Fitting a nanobody to a KTSC domain protein

A phenylalanine projects from a helix in the middle of this binding site, flanked by an isoleucine and a leucine, with a tyrosine-bearing strand alongside. The target is a KTSC domain-containing protein from Paenibacillus, and the binder is a nanobody. All structures and outcomes here are computed, and none has been checked by experiment.

Target sequence: MKSNKKHTLTEDIHFFTAGLSGSLIIVWQEDPAGVYCEVGRGYVEAYTNKYVRVRNLQSGTKSLYSRDMTMFQTD

Starting nanobody: EVQLVESGGGLVQPGRSLTLSCAASGFTVSDAAMGWYRQAPGKQRELVAAIYGSSITYADSVKGRFTISRDNAKNSIYLQMNSLRPEDTALYYCAAQERGEVPIYWGQGTQVTVSS

Modelled complex:
């Protein structure tokens, strides 16, 4: 069994390994009350210094999430 | 044209060591996240080790036995594999990805077979 431990992805190496491993990523952002809510889930495709591109699991669409406003977590 | 060329695979007995090499061209290895993945027949590709800057990650199954390293002057990464086991048998691939809207680059793989 591969590890199912949750990891918060914060560095390029985390996004690289998650993308290559095909890991499902849960995407969280704060609502206006400051509560983290799941805003997406999918697979990492690319990353820049400001954004991570994620292919949405359900729709297959691609979203760019700001790295400084978003928590990325392996499931 | 980006190329990743793996070498160093072979047939070895359990408990022995091998060093894999991945020579890169078309980009600078210090500018990219790079790593080793392996795939055994009928199984999905799995992470072995990755390196970017000073950060290194290993799969739990290889911690303490395998070491990844980077040589910027040779534009290459390496995987030192010690205490090899039959379950390490796989096709080992080098992979890289730079920041940006760029694809993941993959090598063709080098076979490692650990058998009595």
């Amino acid at each position: 069994m591969k590890s199912n431990k949750k990891h918060t992805l914060t560095e390029d190496i985390h996004f690289f390994t998650a993308g290559l491993s095909g890991s499902l990523i849960i995407v969280w952002q704060e609502d206006p009350a400051g509560v983290y809510c799941e805003v997406g889930r999918g697979y990492v495709e690319a990353y820049t210094n400001k954004y991570v591109r994620v292919r949405n699991l359900q729709s297959g669409t691609k979203s760019l999430y700001s790295r400084d406003m978003t928590m990325f977590q392996t499931d | 044209e980006v190329q990743l060329v793996e070498s160093g695979g072979g047939l070895v007995q359990p408990g022995r060591s091998l060093t894999l090499s991945c020579a890169a061209s078309g980009f600078t290895v210090s500018d990219a996240a790079m790593g080793w993945y392996r795939q055994a027949p009928g199984k999905q590709r799995e992470l072995v080790a990755a390196i970017y800057g000073s950060s290194i990650t290993y799969a739990d199954s290889v911690k303490g036995r395998f070491t990844i390293s980077r040589d910027n002057a040779k534009n290459s990464i390496y995987l030192q594999m010690n205490s090899l086991r039959p379950e390490d048998t796989a096709l080992y691939y080098c992979a890289a990805q730079e920041r940006g809207e760029v694809p993941i680059y993959w090598g063709q793989g080098t076979q490692v077979t650990v058998s009595s």

Residues are numbered sequentially along each chain, without an antibody numbering scheme. The nanobody's CDR1 and CDR2 loops cover target Ile13 and Phe16, its framework meets Thr17 and Leu20, and CDR3 reaches the strand around Tyr47. Each variant mutates the running best, initially the starting nanobody.

The first variant is Ala33→Tyr + Thr57→Val + Gln97→Arg. Ala33 rests on target Phe16, Thr57 grazes Ile13, and Gln97 lies against Phe16 and Tyr47. The modelled interface deteriorates sharply, leaving no reliable pose. Crowding around Phe16 is plausible, though no single mutation can be blamed.

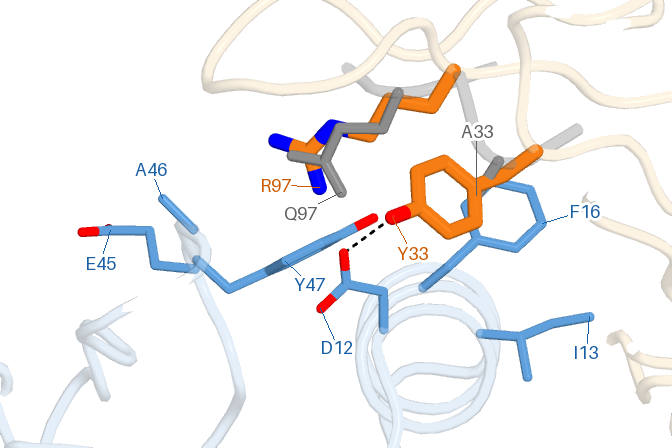
Gln97→Arg and Ala33→Tyr near target Phe16 and Tyr47, with old side chains gray, new ones orange and target residues blue. The close-ups each come from a single predicted structure, whose polar contacts are dashed; a bond that most other predictions lack is treated as absent in the text.

Gln97→Met changes that CDR3 position alone. Besides its packing, the glutamine hydrogen-bonds to the backbone of target Glu45 and, through its own backbone, to Tyr47. This variant is predicted to bind far worse and cannot be placed confidently. Methionine is similar in size, so the amide's shape or polarity probably matters.

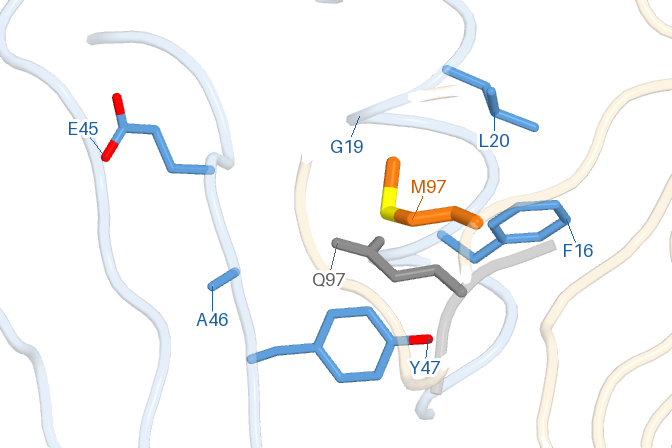
Gln97→Met among target Phe16, Glu45 and Tyr47.

Next comes Ile56→Met + Arg99→Pro + Gly100→Pro. Ile56 only brushes target Ile13, Arg99 forms a salt bridge with Asp12, and Gly100 shares a backbone hydrogen bond with Tyr47. The result is a poorer predicted binder with an uncertain pose. Proline restricts the backbone and lacks an amide hydrogen, so a pair may distort CDR3.

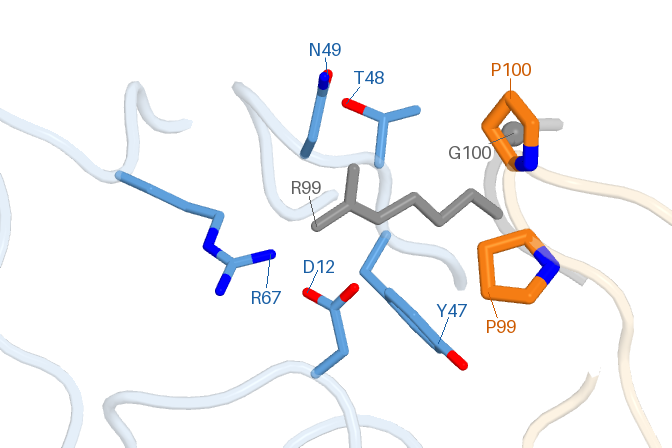
Arg99→Pro and Gly100→Pro beside target Asp12, Tyr47 and Asn49.

Tyr52→Val + Glu98→Tyr replaces a CDR2 ring lying on target Asp12 and Ile13, and a CDR3 glutamate that scarcely reaches Tyr47. Predicted binding is about level, so the starting design stays. Val52 keeps the Ile13 contact, Tyr98 finds no steady partner, and binder Gln97 rearranges its hydrogen bonds. Gains and losses may cancel.

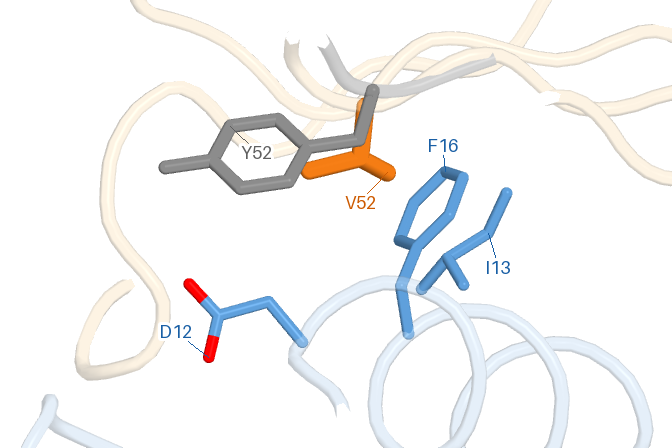
Tyr52→Val near target Asp12, Ile13 and Phe16.

Ala33→Leu + Gln97→Ile alters two residues that touch target Phe16. Predicted binding is far worse, and no dependable pose emerges. Greasy side chains often suit an aromatic neighbor, but these branched ones may not fit the space.

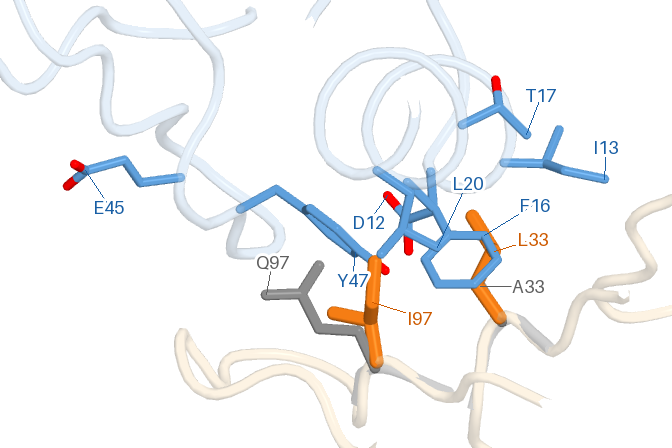
Gln97→Ile and Ala33→Leu, overlaid on the earlier pose, around target Phe16 and Tyr47.

Arg99→Glu + Glu101→Tyr changes two charged CDR3 residues. Arg99 pairs with target Asp12 and touches Tyr47 and Asn49, close to the like-charged Arg67, while Glu101 pairs with target Arg53. The modelled interface improves, making this the running best. Tyr101 lies against target Thr48, Glu99 has no lasting contact, and binder Gln97 loses its hydrogen bonds. New aromatic packing or relief of repulsion could outweigh the losses, but their effects are not separated.

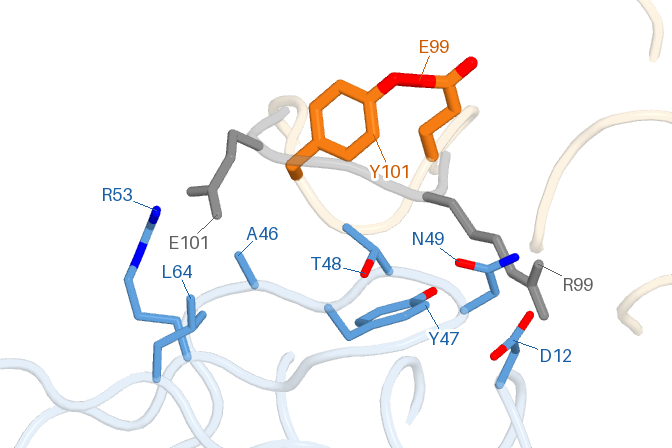
Arg99→Glu and Glu101→Tyr near target Asp12, Thr48 and Arg53.

In Ala33→Pro + Tyr52→Ser, the outgoing alanine touches target Phe16, and the tyrosine Asp12 and Ile13. This is a much poorer predicted binder, without a settled pose. Proline may bend CDR1 unfavorably, and losing the ring could add to the cost.

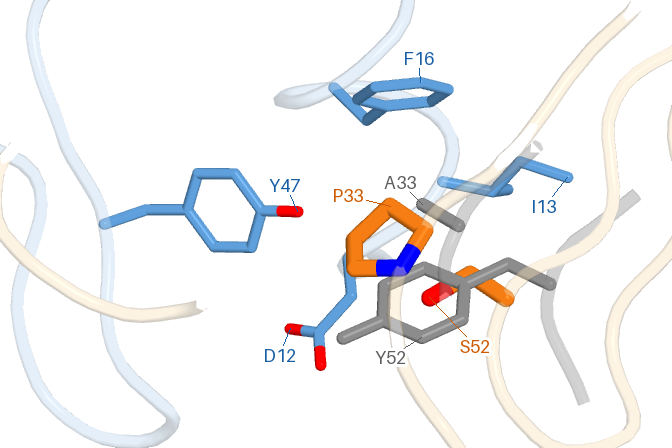
Tyr52→Ser and Ala33→Pro facing target Asp12, Ile13 and Phe16.

Ile104→Val trims a CDR3 side chain that leans on target Leu20. The variant is predicted to bind better and becomes the running best. Valine touches the same leucine, so the contacts do not explain the gain, though a smaller residue may fit more easily.

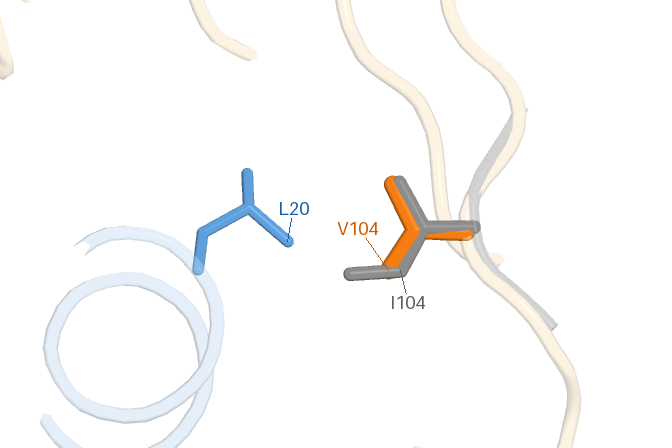
Ile104→Val next to target Leu20.

Tyr52→Ser now comes alone, removing the ring over target Asp12 and Ile13. The modelled interface deteriorates. Serine still reaches Ile13 but not Asp12, and binder Tyr37 loses a contact with target Ser21. Reduced coverage of the helix may be costly in this background.

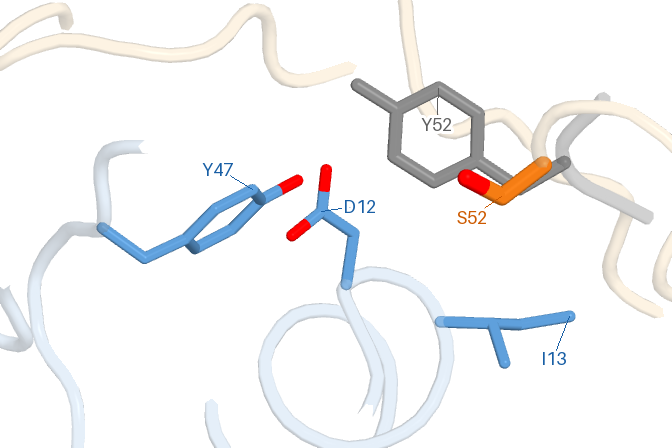
Tyr52→Ser beside target Asp12 and Ile13.

Thr57→Ile changes a CDR2 residue that by now rests against target Ile13. Predicted binding hardly moves, and the running best stands. Isoleucine also reaches target His14, an extra contact that seems to add little.

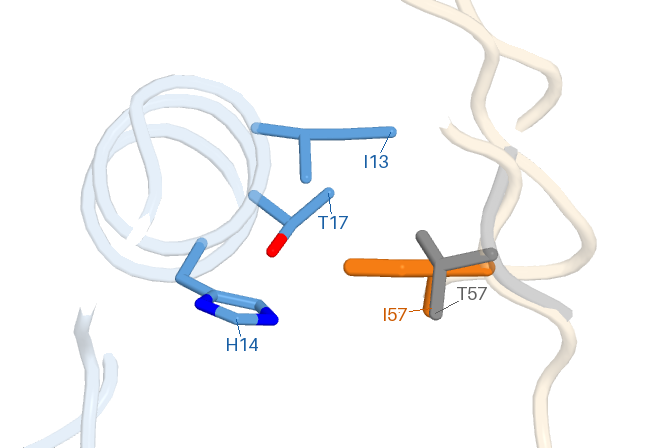
Thr57→Ile near target Ile13, His14 and Thr17.

Asp31→Asn + Thr57→Ile combines the same swap at target Ile13 with one at a CDR1 position lacking any steady contact. The modelled interface is essentially as good as before, and neither mutation is kept. Ile57 again touches Ile13 and His14, while Asn31 remains unengaged, which probably explains its lack of effect.

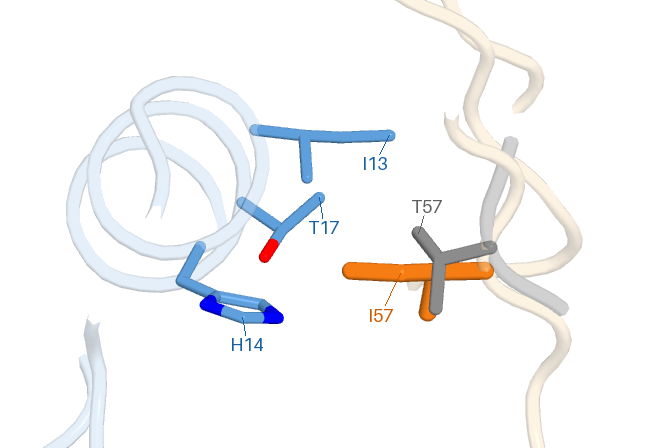
Thr57→Ile in this pairing, with target Ile13, His14 and Thr17.

Ala50→Pro + Tyr52→Arg + Gly100→Pro spans two loops. Ala50 nestles against target Ile13 and Phe16, Tyr52 covers Asp12 and Ile13, and Gly100 bonds to the Tyr47 backbone. The variant is predicted to bind far worse, with no trustworthy placement. Either proline could disturb a close fit, and the arginine may contribute.

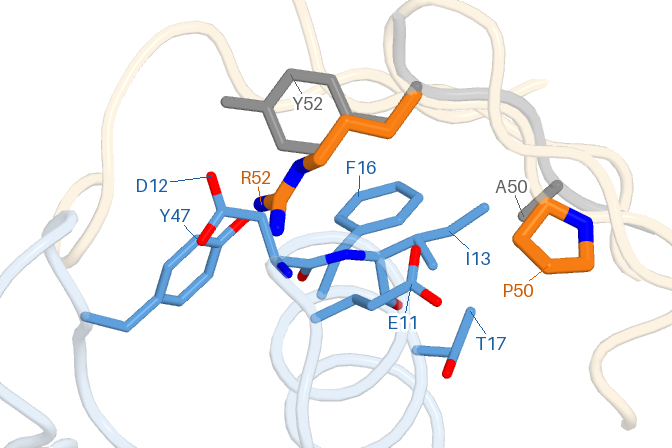
Tyr52→Arg and Ala50→Pro, overlaid on the earlier pose, near target Asp12, Ile13 and Phe16.

Ala50→Ser adds just a hydroxyl to the methyl group touching target Ile13 and Phe16. The modelled interface deteriorates severely, and the pose becomes uncertain. This hydrophobic spot probably offers a polar group neither room nor a partner to replace the water it sheds.

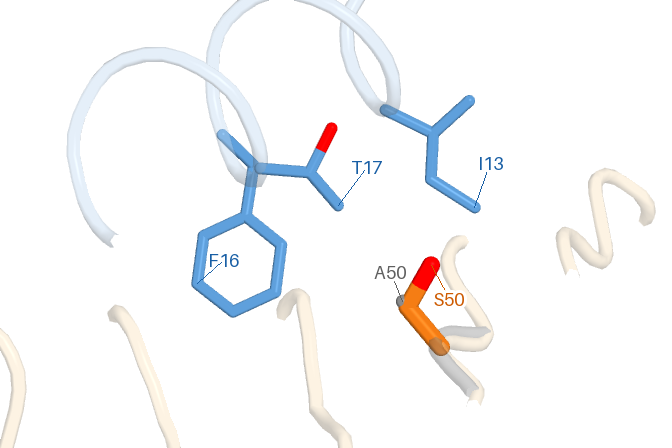
Ala50→Ser, overlaid on the earlier pose, with target Ile13, Phe16 and Thr17.

Ala33→Tyr, by itself, enlarges the CDR1 residue resting on target Phe16. It gives a far poorer predicted binder with no clear pose. Tyrosine is probably too large, which suggests that position 33 could also have hurt the earlier combinations.

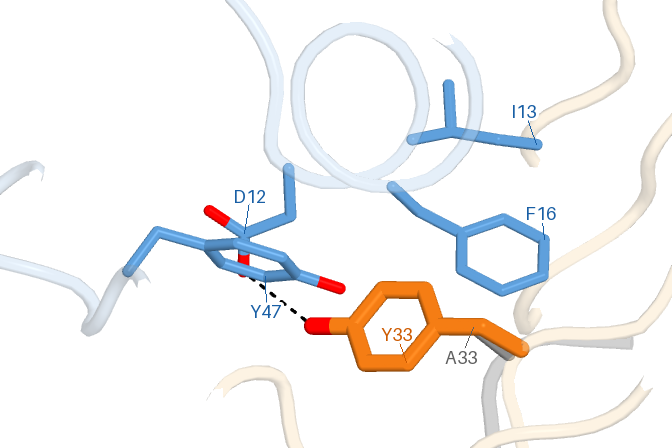
Ala33→Tyr near target Ile13, Phe16 and Tyr47.

Tyr52→Gly + Ile56→Thr + Val104→Trp replaces the ring on target Asp12 and Ile13, a glancing neighbor of Ile13, and the valine on Leu20. Predicted binding falls steeply, and the new contacts cannot be read reliably. Tryptophan may crowd Leu20, while glycine may loosen CDR2.

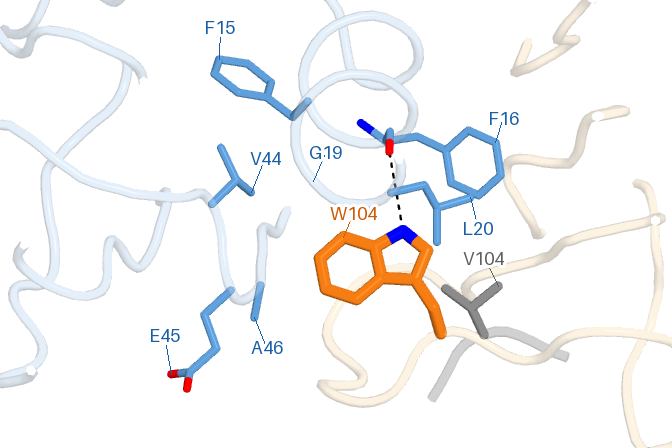
Val104→Trp among target Phe16, Leu20 and Glu45.

Tyr52→Lys + Gly100→Leu exchanges the same ring and the glycine bonded to target Tyr47. This variant is predicted to bind much worse and finds no convincing pose. CDR3 may need glycine's small size or flexibility to meet the strand, although the lysine could also be responsible.

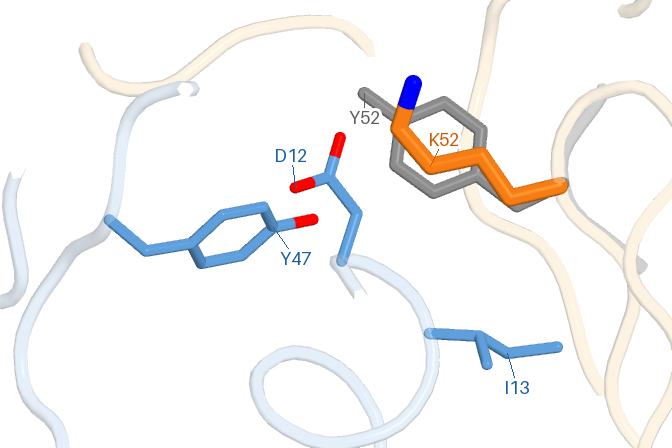
Tyr52→Lys beside target Asp12, Ile13 and Tyr47.

Tyr52→Ser + Thr57→Ile + Glu99→Arg changes two residues touching target Ile13 and a glutamate with no steady partner. It is a better predicted binder and takes over as the running best. Ser52 and Ile57 both meet Ile13, while Arg99 regains the salt bridge to target Asp12 and lies along Tyr47, Thr48 and Asn49. In the binder, Gln97 recovers its hydrogen bonds as Tyr37 loses its own. Since the serine alone hurt and the isoleucine alone was neutral, the arginine or an interplay among the three is the likely cause.

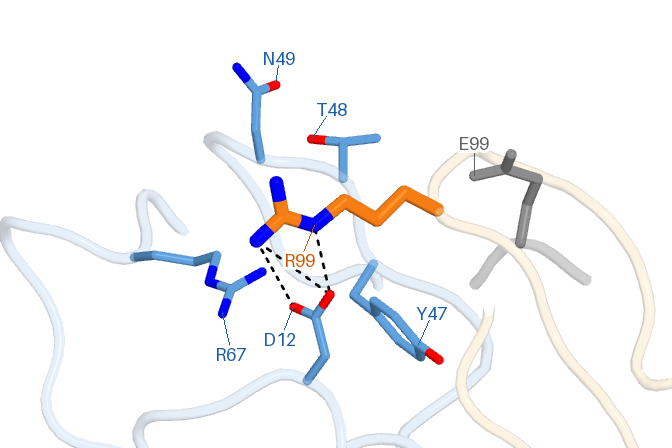
Glu99→Arg among target Asp12, Tyr47, Asn49 and Arg67.

Ala33→Ile + Gln97→Val + Val104→Met alters two neighbors of target Phe16 and the valine against Leu20. The modelled interface deteriorates greatly, with no well-defined pose. Branched side chains beside Phe16 may again fit badly, but methionine's share is unknown.

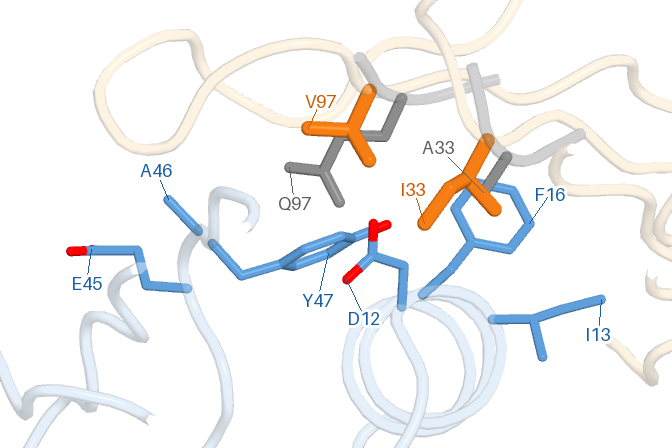
Gln97→Val and Ala33→Ile around target Phe16, Glu45 and Tyr47.

The overall best carries Tyr52→Ser + Thr57→Ile + Glu101→Tyr + Ile104→Val, with position 99 back at its original arginine. It is predicted to bind far better than the start, through a confidently modelled interface.

Final nanobody: EVQLVESGGGLVQPGRSLTLSCAASGFTVSDAAMGWYRQAPGKQRELVAAISGSSIIYADSVKGRFTISRDNAKNSIYLQMNSLRPEDTALYYCAAQERGYVPVYWGQGTQVTVSS

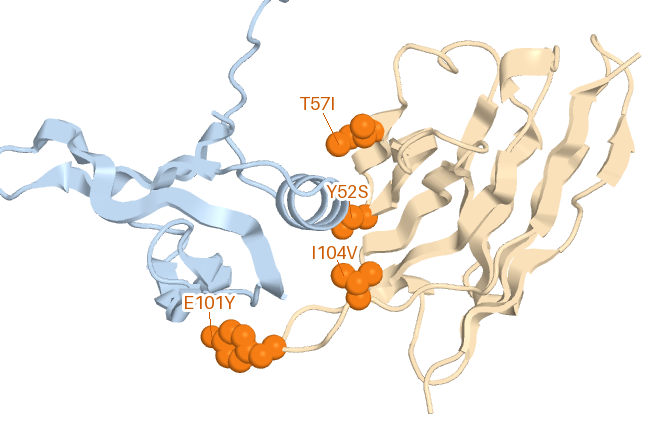
The final complex, with the target pale blue, the nanobody pale orange and side chains that differ from the start as orange spheres.

Against this target, the predictions favor a close, mostly nonpolar fit over the helix. Binder Ala33 and Ala50 suit the space by target Phe16, and valine is preferred to isoleucine at 104, where it joins framework Tyr37 and Trp106 around target Leu20. Binder Leu47 covers target Thr17, and Ser55 hydrogen-bonds to Glu11, though neither was varied. Near target Ile13, position 57 accepts threonine or isoleucine, while the best choice at 52 appears to depend on the other mutations.

Along the strand, the predictions favor binder Gln97 and Gly100 for hydrogen bonding, Arg99 reaching across to target Asp12, and Tyr101 spread over target Thr48, Arg53 and Leu64. They argue most directly against a bulky ring at 33, a hydroxyl at 50 and a hydrophobic replacement for Gln97. Prolines in the contact loops, substitutes for Gly100 and large residues at 104 also look unfavorable, though that evidence comes only from combined mutations.